Substitutions in a nanobody designed against an RND transporter

The target, from a Hyphomicrobiales RND transporter: MTHNKFAAATLAFALLSSSAVLAQDAMVKGEVKKVDEAAKKITLKHDPIKSLGMDEGMTMVFRVQDPAMLKQVKAGDKVQFTAERGSDGIAITKIEKSK

The starting nanobody: EVQLLESGGGEVQPGGSLRLSCAASGFTYDNYGESWYRQAPGKQREWVSVISNGGRTRYAESVKGRFTISRDNAKNTLYLQMSSLRAEDTAVYYCVRLDLRPVGGIYYPDDYWGQGTLVTVKP

A model of the two together, with the target as the first chain:
């Protein structure tokens, strides 16, 4: 009788078929210039956002996807963030203070 | 007066192709990026594709490889070539002129929307 015990090594390659296509946009660096909680908007002086076709830094007003994001930052803060085109134009999807 | 007029919508079989056009007037066409959005019945408006004034393109994941955005600056016309159409592509398609308005060194989004053209992919 011969026993073949090689089954354990072959299961590892199944992982290559998923998720690798999805990438989050790289975080963009910026500085908070103004927070407007009532309007659900934030003004950022930011580096280029190539994923949105913004090849130069600028100061721009963004909408926020989640108004709670505005409670985490204030004018003068250095931040990093993501923004996307979506159903309501361009909105901040994630924002956090930079170290 | 800014105007964006979409055309080329209609009925098509699954797997078929359509070419949408958006005729633009009332502004300096070459200075603006343009985008396609769509809205299926009962759903929120969805971004489809964008082309910058410099010709760079991006696509929503759901249409990548099937749709091609292009522009002809001499004709002030934006195009969306759609192929391998599926039932979920059924929607009103909107042409959008993308803009940023500067006020005192701060940029504000100021997009302009067309009326839309209906695309129906038969079941």
């Amino acid at each position: 009788m011969t026993h073949n015990k090689f089954a354990a090594a072959t299961l590892a390659f199944a992982l290559l078929s998923s998720s690798a296509v999805l990438a989050q946009d790289a975080m963009v660096k910026g500085e908070v210039k103004k927070v407007d909680e009532a309007a659900k908007k934030i003004t950022l002086k930011h580096d280029p956002i190539k994923s949105l076709g913004m090849d130069e830094g600028m100061t721009m007003v963004f909408r926020v996807q989640d108004p709670a994001m505005l409670k985490q930052v204030k004018a003068g803060d250095k931040v990093q963030f993501t923004a996307e085109r979506g159903s309501d134009g361009i909105a901040i999807t994630k924002i956090e203070k930079s170290k | 007066e800014v105007q964006l007029l979409e055309s080329g919508g209609g009925e098509v079989q699954p797997g078929g192709s359509l070419r949408l056009s958006c005729a633009a007037s009332g502004f300096t066409y070459d200075n603006y990026g343009e985008s396609w959005y769509r809205q299926a019945p009962g759903k929120q408006r969805e971004w489809v594709s964008v082309i910058s004034n410099g010709g760079r393109t991006r696509y929503a994941e759901s249409v990548k490889g099937r749709f091609t955005i292009s522009r002809d600056n001499a004709k002030n016309t934006l195009y969306l070539q759609m192929s391998s159409l599926r039932a979920e592509d059924t929607a009103v398609y909107y042409c959008v002129r993308l803009d940023l308005r500067p006020v005192g060194g701060i940029y504000y989004p100021d997009d302009y929307w067309g009326q839309g053209t209906l695309v129906t992919v038969k079941p």

The site includes a target strand from Met58 to Val61, a stretch from Lys50 to Asp55, and Arg85. The binder's CDR3 pairs with the strand, CDR2 meets target Ser51 and Asp55, and the framework lies against target Arg85 and Gly86. All structures and effects described here come from computation, not experiment. Numbering is sequential along each chain, not by an antibody scheme, and residues are the binder's unless assigned to the target.

The first mutant has asparagine in place of Ile106, methionine in place of Tyr107 and phenylalanine in place of Tyr108. Ile106 grazes the target strand, Tyr107 pairs with its backbone, and Tyr108 rests on target Val61. The set is computed to be strongly unfavorable. No reliable pose emerges, so contacts cannot explain why.

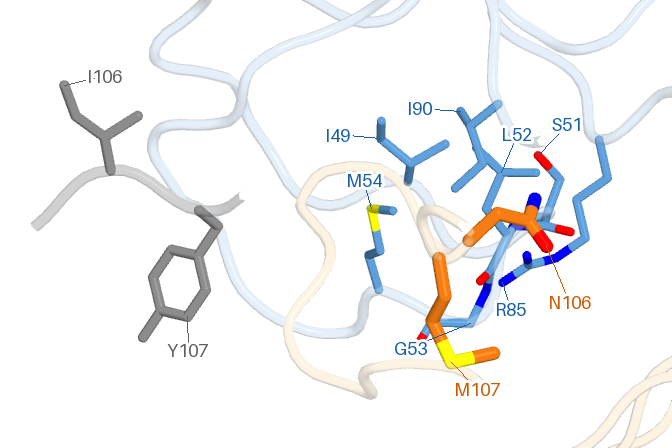
Met107 and Asn106 overlaid on the earlier pose, with old side chains gray, new ones orange, and target residues including Leu52, Met54 and Arg85 blue. The close-ups each come from a single predicted structure, whose polar contacts are dashed; a bond that most other predictions lack is treated as absent in the text.

Again from the start, glycine goes in place of Leu100, threonine in place of Ile106 and arginine in place of Tyr107. Leu100 and Tyr107 both cover target Met58 and Met60. The computed effect is strongly unfavorable. The binder cannot be placed with confidence, perhaps because the methionines lose nonpolar partners.

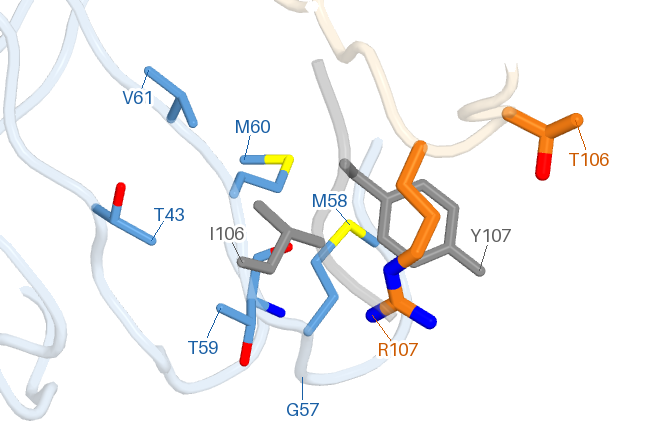
Arg107 and Thr106 with target Thr43 and Gly57 through Val61.

Next, serines stand in place of Asn53 and Gly54, neither of which steadily touches the target. The pair is computed to be favorable and becomes the working design. Ser54 hydrogen-bonds to target Asp55, while Ser53 brushes target Gly53. The pose shifts, bringing Tyr32 onto target Met58 and exchanging Trp47 and Leu98 for Tyr37 against target Arg85. A small hydroxyl donor plausibly suits the aspartate, although neither serine is tested alone.

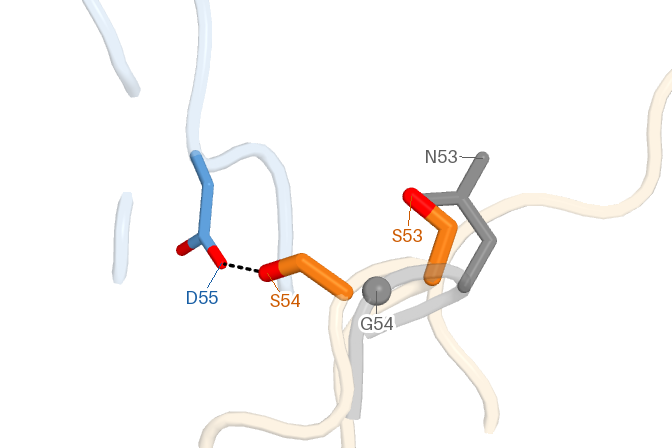
Ser53 and Ser54 with target Asp55, the old binder overlaid on the new pose.

Glutamine in place of Ser53 and methionine in place of Ser54 revisit those contacts, together with isoleucine in place of Pro109, which rests on target Met60. This mutant is computed to be unfavorable. Ile109 additionally reaches target Phe62 and Ile90, but Met54 loses the hydrogen bond to target Asp55, which may outweigh the added packing.

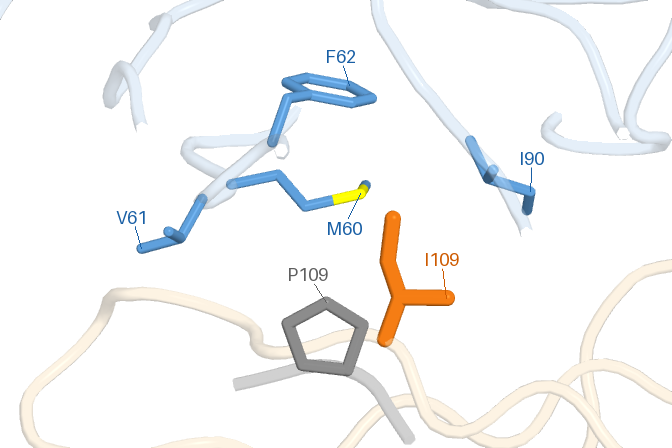
Isoleucine in place of Pro109, with target Met60, Val61, Phe62 and Ile90.

Another mutant has glutamine in place of Glu34, asparagine in place of Ser53 and threonine in place of Ile106. The old residues touch the target lightly at most. Computation finds the combination strongly unfavorable. It yields no dependable pose, which the sparse original contacts do not explain.

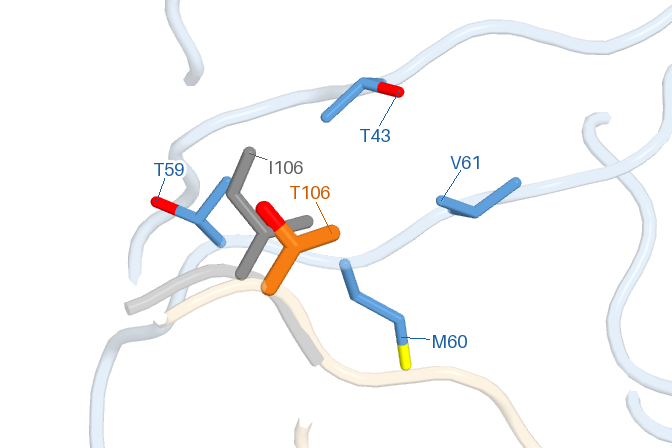
Threonine in place of Ile106, with target Thr43, Thr59, Met60 and Val61.

Alanine is then put in place of Tyr32, isoleucine in place of Arg58 and leucine in place of Tyr107. Both tyrosines contact target Met58, and Arg58 lies against the similarly charged target Lys50. The result is computed to be favorable, and all three are carried forward. Ala32 skims target Leu52 to Met54, Ile58 meets target Lys50 without a charge, and Leu107 preserves the strand pairing. Tyr37 gains a hydrogen bond to target Arg85. Less bulk or less repulsion could be responsible.

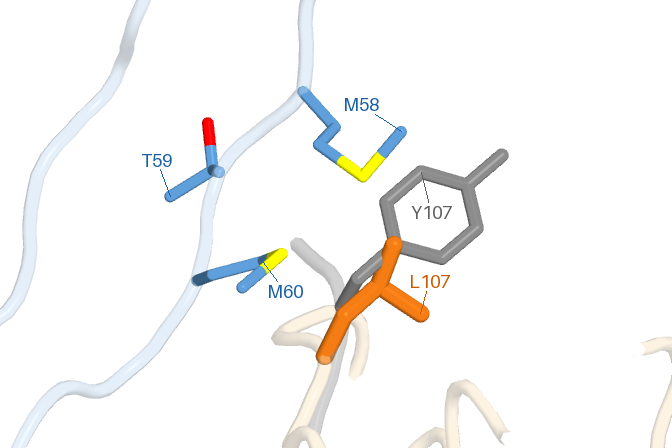
Leucine in place of Tyr107, with target Met58, Thr59 and Met60.

Arginine returns in place of Ile58, beside target Lys50, and tyrosine in place of Leu107, on the target strand. The computed effect is about neutral, and the working design stands. The like charges meet again and the strand contacts persist. Since this mutant retains Ala32, the preceding gain probably comes from the smaller side chain there.

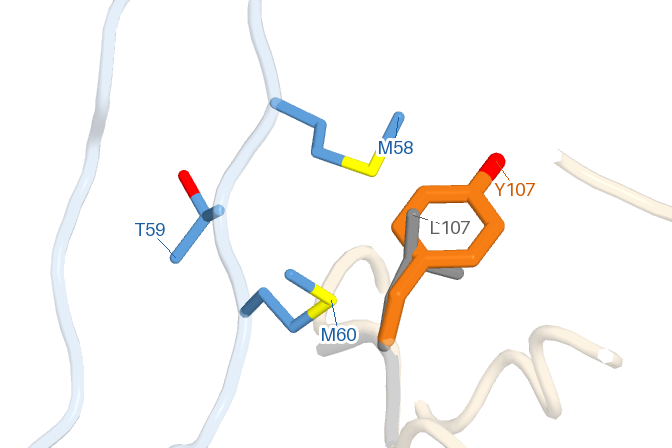
Tyrosine in place of Leu107, with target Met58, Thr59 and Met60.

The next mutant has aspartate in place of Ser53, glutamate in place of Leu107 and glycine in place of Pro109. Ser53 grazes target Gly53, and the other two cover target Met60. It is computed to be strongly unfavorable. The pose moves and none of the new residues holds a contact. A carboxylate likely suits the methionines poorly, and glycine may loosen CDR3.

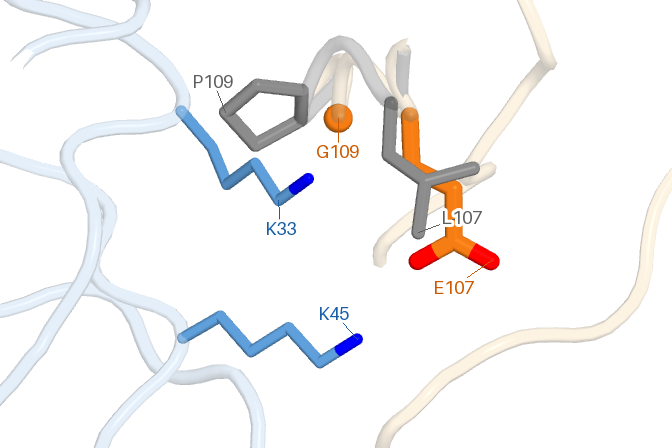
Glu107 and Gly109 with target Lys33 and Lys45, the old binder overlaid on the new pose.

Isoleucine in place of Ser54 and tryptophan in place of Arg56 alter two polar partners of target Asp55, while leucine goes in place of Pro109 on target Met60. The computed outcome is strongly unfavorable. Leu109 spreads to target Met54, Phe62 and Ile90, but target Asp55 loses hydrogen bonds and its salt bridge, and Leu107 loses its backbone bond to target Thr59. Nonpolar contact apparently cannot replace these bonds.

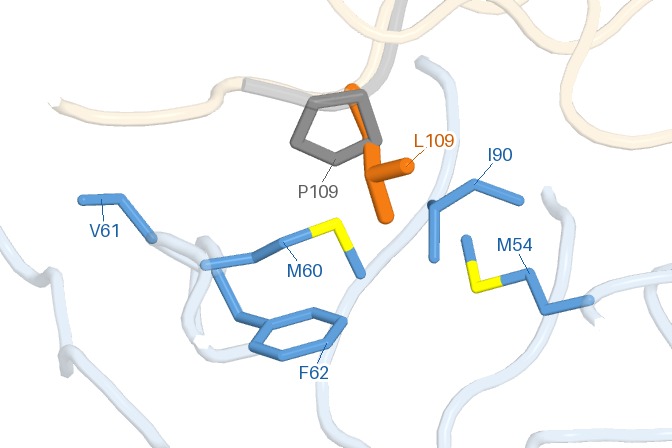
Leucine in place of Pro109, with target Met54, Met60, Phe62 and Ile90.

Methionine in place of Ser54, phenylalanine in place of Ile58 and arginine in place of Asp111 change the partners of target Asp55, Lys50 and Arg85, respectively. Together they are computed to be strongly unfavorable. No trustworthy pose results. One possible cause is that a salt bridge to target Arg85 gives way to two positive charges.

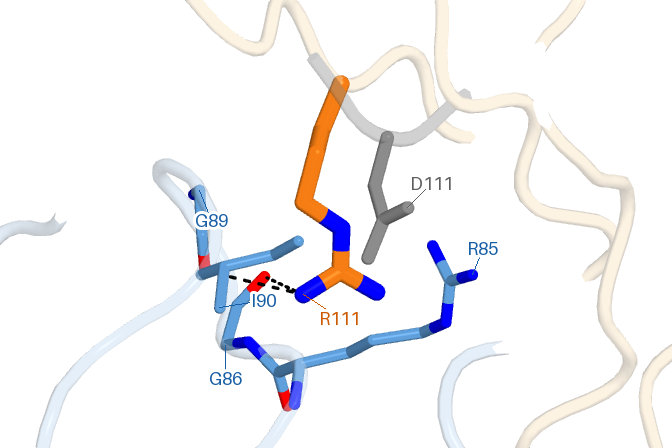
Arginine in place of Asp111, with target Arg85, Gly86, Gly89 and Ile90.

Glutamine is next put in place of Val50, which only skims target Lys50 to Gly53. With it come arginine in place of Ile58, on target Lys50, and tyrosine in place of Leu107, on the strand. This mutant is computed to be favorable and becomes the working design. Gln50 hydrogen-bonds to the backbone of target Ser51 and lies against target Gly53. Ser53 gains bonds to target Gly53 and Asp55, and Ser54 another to the latter, though Tyr37 loses its bond to target Arg85. The other two substitutions were neutral together, so the gain points to glutamine, whose longer, polar side chain can reach the target backbone.

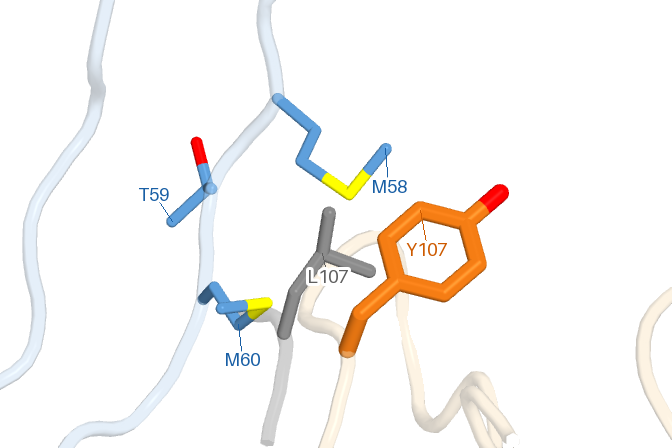
Tyrosine in place of Leu107 with target Met58 to Met60, the old binder overlaid on the new pose.

Lysine goes in place of Ser54, which bonds to target Asp55, and asparagine in place of Ile106, which grazes the strand. The computed effect is negligible, and neither is kept. Lys54 retains the backbone bond and forms a salt bridge with target Glu56, perhaps offsetting the lost hydroxyl. Asn106 settles against target Val61.

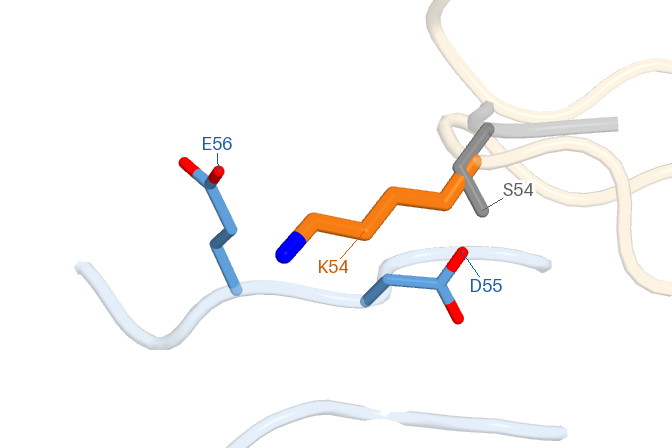
Lysine in place of Ser54, with target Asp55 and Glu56.

A further mutant has glutamate in place of Arg56, tryptophan in place of Asp111 and glutamine in place of Tyr112. Arg56 and Asp111 form salt bridges with target Asp55 and Arg85, whereas Tyr112 has no lasting contact. The set is computed to be strongly unfavorable. Both bridges vanish, the pose shifts, and Glu56 sits near target Asp55, probably repelling it.

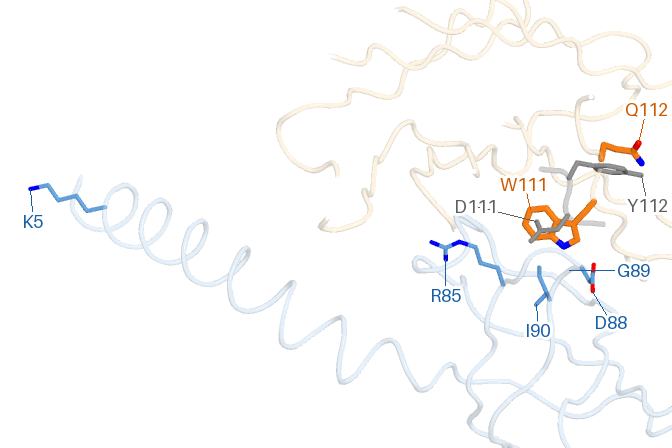
Trp111 and Gln112 with target residues including Arg85, Asp88 and Ile90.

Glycine in place of Arg56 and tyrosine in place of Asp111 alter the same bridging residues, alongside lysine in place of Pro109 on target Met60. These too are computed to be strongly unfavorable. The pose is uncertain, so lost charge pairs and a lysine facing nonpolar surface are only candidate explanations.

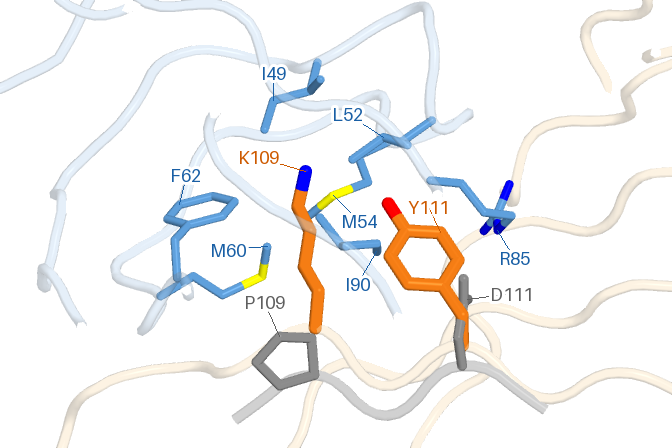
Tyr111 and Lys109 overlaid on the earlier pose, with target Met60, Phe62, Arg85 and Ile90.

Arginine is put in place of Ser52, which contacts target Gly53 and Asp55, with proline in place of Gly105 and arginine in place of Ile106, both at the strand's margin. The computed result is strongly unfavorable. Arg52 forms a salt bridge with target Asp55, yet Ser53 loses both hydrogen bonds and Gln50 leaves target Gly53. The long side chain may disturb CDR2's close fit.

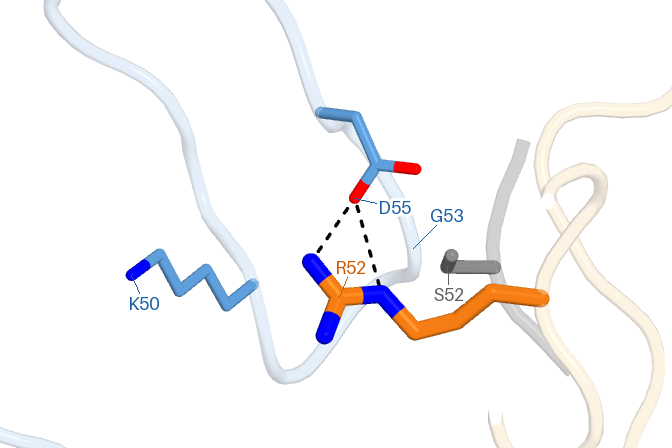
Arginine in place of Ser52, with target Lys50, Gly53 and Asp55.

The following mutant has alanine in place of Arg58, isoleucine in place of Tyr107 and glutamate in place of Tyr112. Of the old residues, only Tyr107 makes firm contact, along the target strand. The change is computed to be unfavorable. Ile107 keeps the pairing, and Ala58 and Glu112 hold no contact. Gln50 moves its bond from target Ser51 to Lys50 and leaves target Gly53, suggesting an indirect cost.

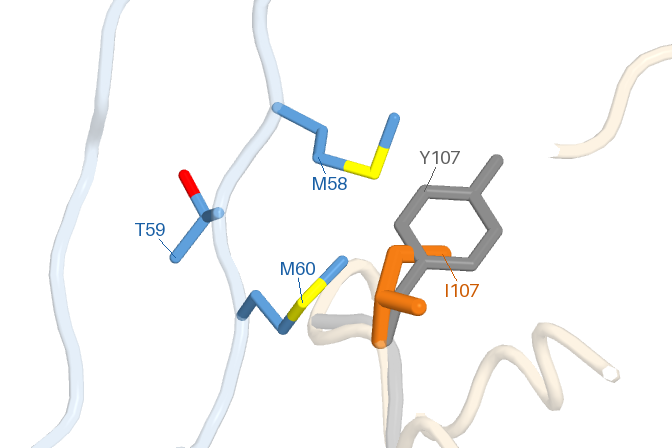
Isoleucine in place of Tyr107, with target Met58, Thr59 and Met60.

Threonine in place of Ser52 and histidine in place of Ser53 change two partners of target Gly53 and Asp55, while leucine goes in place of Tyr107 on the strand. Computation finds this strongly unfavorable. The pose shifts, and although Thr52 still bonds to target Asp55, His53 makes no steady contact. Leucine was tolerated earlier, so added bulk in CDR2 is the likelier cause.

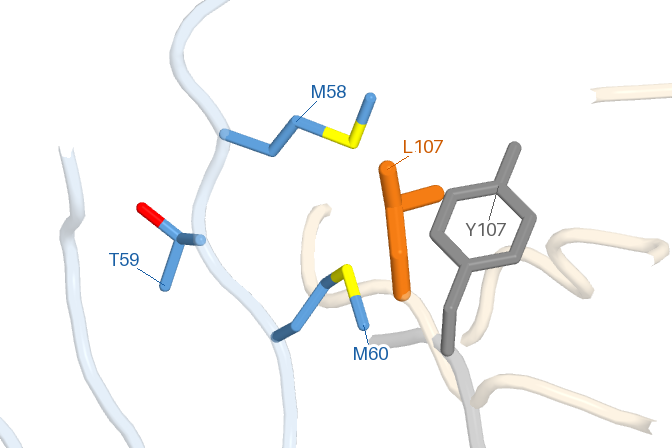
Leucine in place of Tyr107, with target Met58, Thr59 and Met60.

Tyrosine goes in place of Ala32, serine in place of Arg56 and phenylalanine in place of Leu100. The old residues respectively skim target Leu52 to Met54, bridge to target Asp55 and cover target Met58. The mutant is computed to be strongly unfavorable. Phe100 reaches target Met54, Met58 and Met60, but Tyr32 and Ser56 lack stable contacts. The lost bridge and restored bulk at position 32 may both contribute.

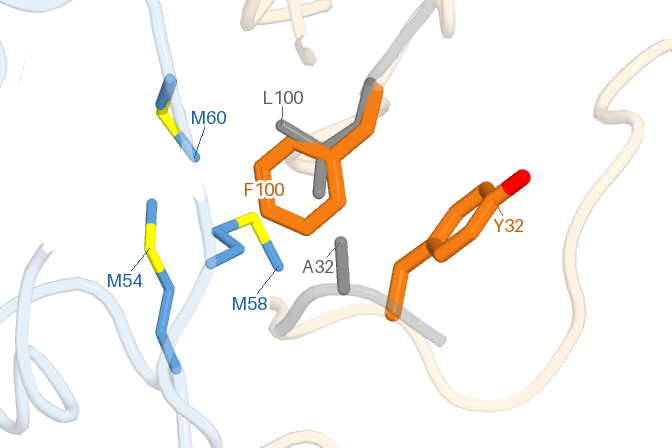
Phe100 and Tyr32 with target Met54, Met58 and Met60.

Histidines in place of Gln50 and Arg56 and isoleucine in place of Pro109 change the partners of target Ser51, Asp55 and Met60, respectively. Their computed effect is strongly unfavorable. His50 lacks glutamine's backbone contact with target Ser51, His56 offers a hydrogen bond instead of a salt bridge, and Ser53 loses its bonds. Wider packing by Ile109 again seems insufficient compensation.

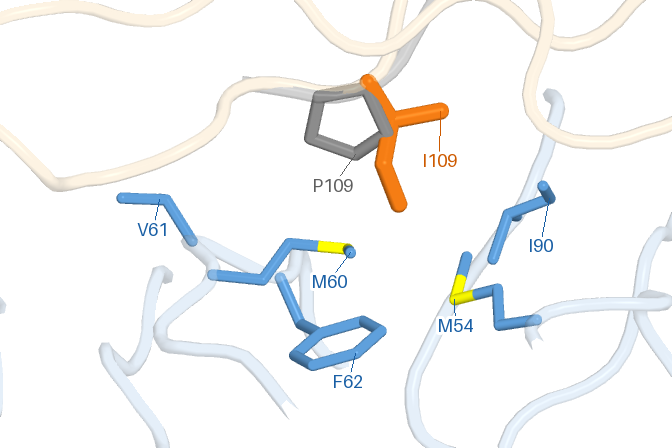
Isoleucine in place of Pro109, with target Met54, Met60, Phe62 and Ile90.

The best design is the eleventh mutant, computed to be far more favorable than the start, with a confidently predicted interface. It differs from the start by Ala32, Gln50, Ser53 and Ser54.

Its sequence: EVQLLESGGGEVQPGGSLRLSCAASGFTYDNAGESWYRQAPGKQREWVSQISSSGRTRYAESVKGRFTISRDNAKNTLYLQMSSLRAEDTAVYYCVRLDLRPVGGIYYPDDYWGQGTLVTVKP

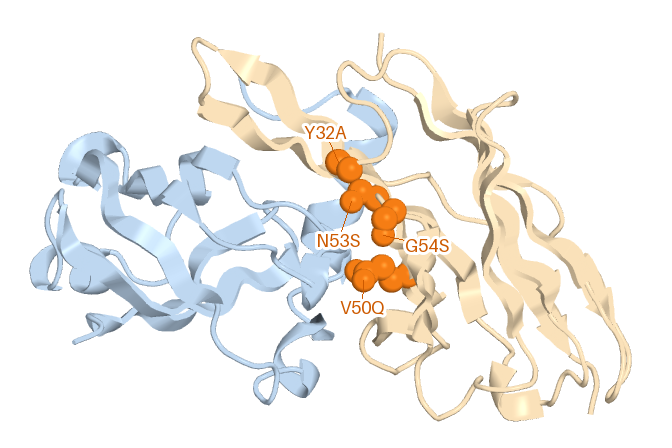
The final complex, with the target pale blue, the binder pale orange and side chains differing from the start as orange spheres.

Against target Ser51 to Asp55, the predictions favor a close-fitting, polar CDR2: glutamine at 50 to reach the backbone, small serines at 52 to 54, and arginine at 56 to pair with the aspartate. Position 54 also appears to accept lysine, and alanine is preferred to tyrosine at 32 in CDR1. Along the target strand, they favor backbone pairing through tyrosine or leucine at 107, with Leu100, Tyr108 and Pro109 covering target Met58, Val61 and Met60. Leu98 covers target Met54 and Ile90, while Asp111 pairs with target Arg85 amid Tyr37, Val96 and Trp113.

The predictions disfavor bulk at 52 or 53, charge at 107 or 109, and giving up either salt bridge or CDR2's hydrogen bonds for more nonpolar contact. These cautions are inferred from mutants carrying several substitutions at once.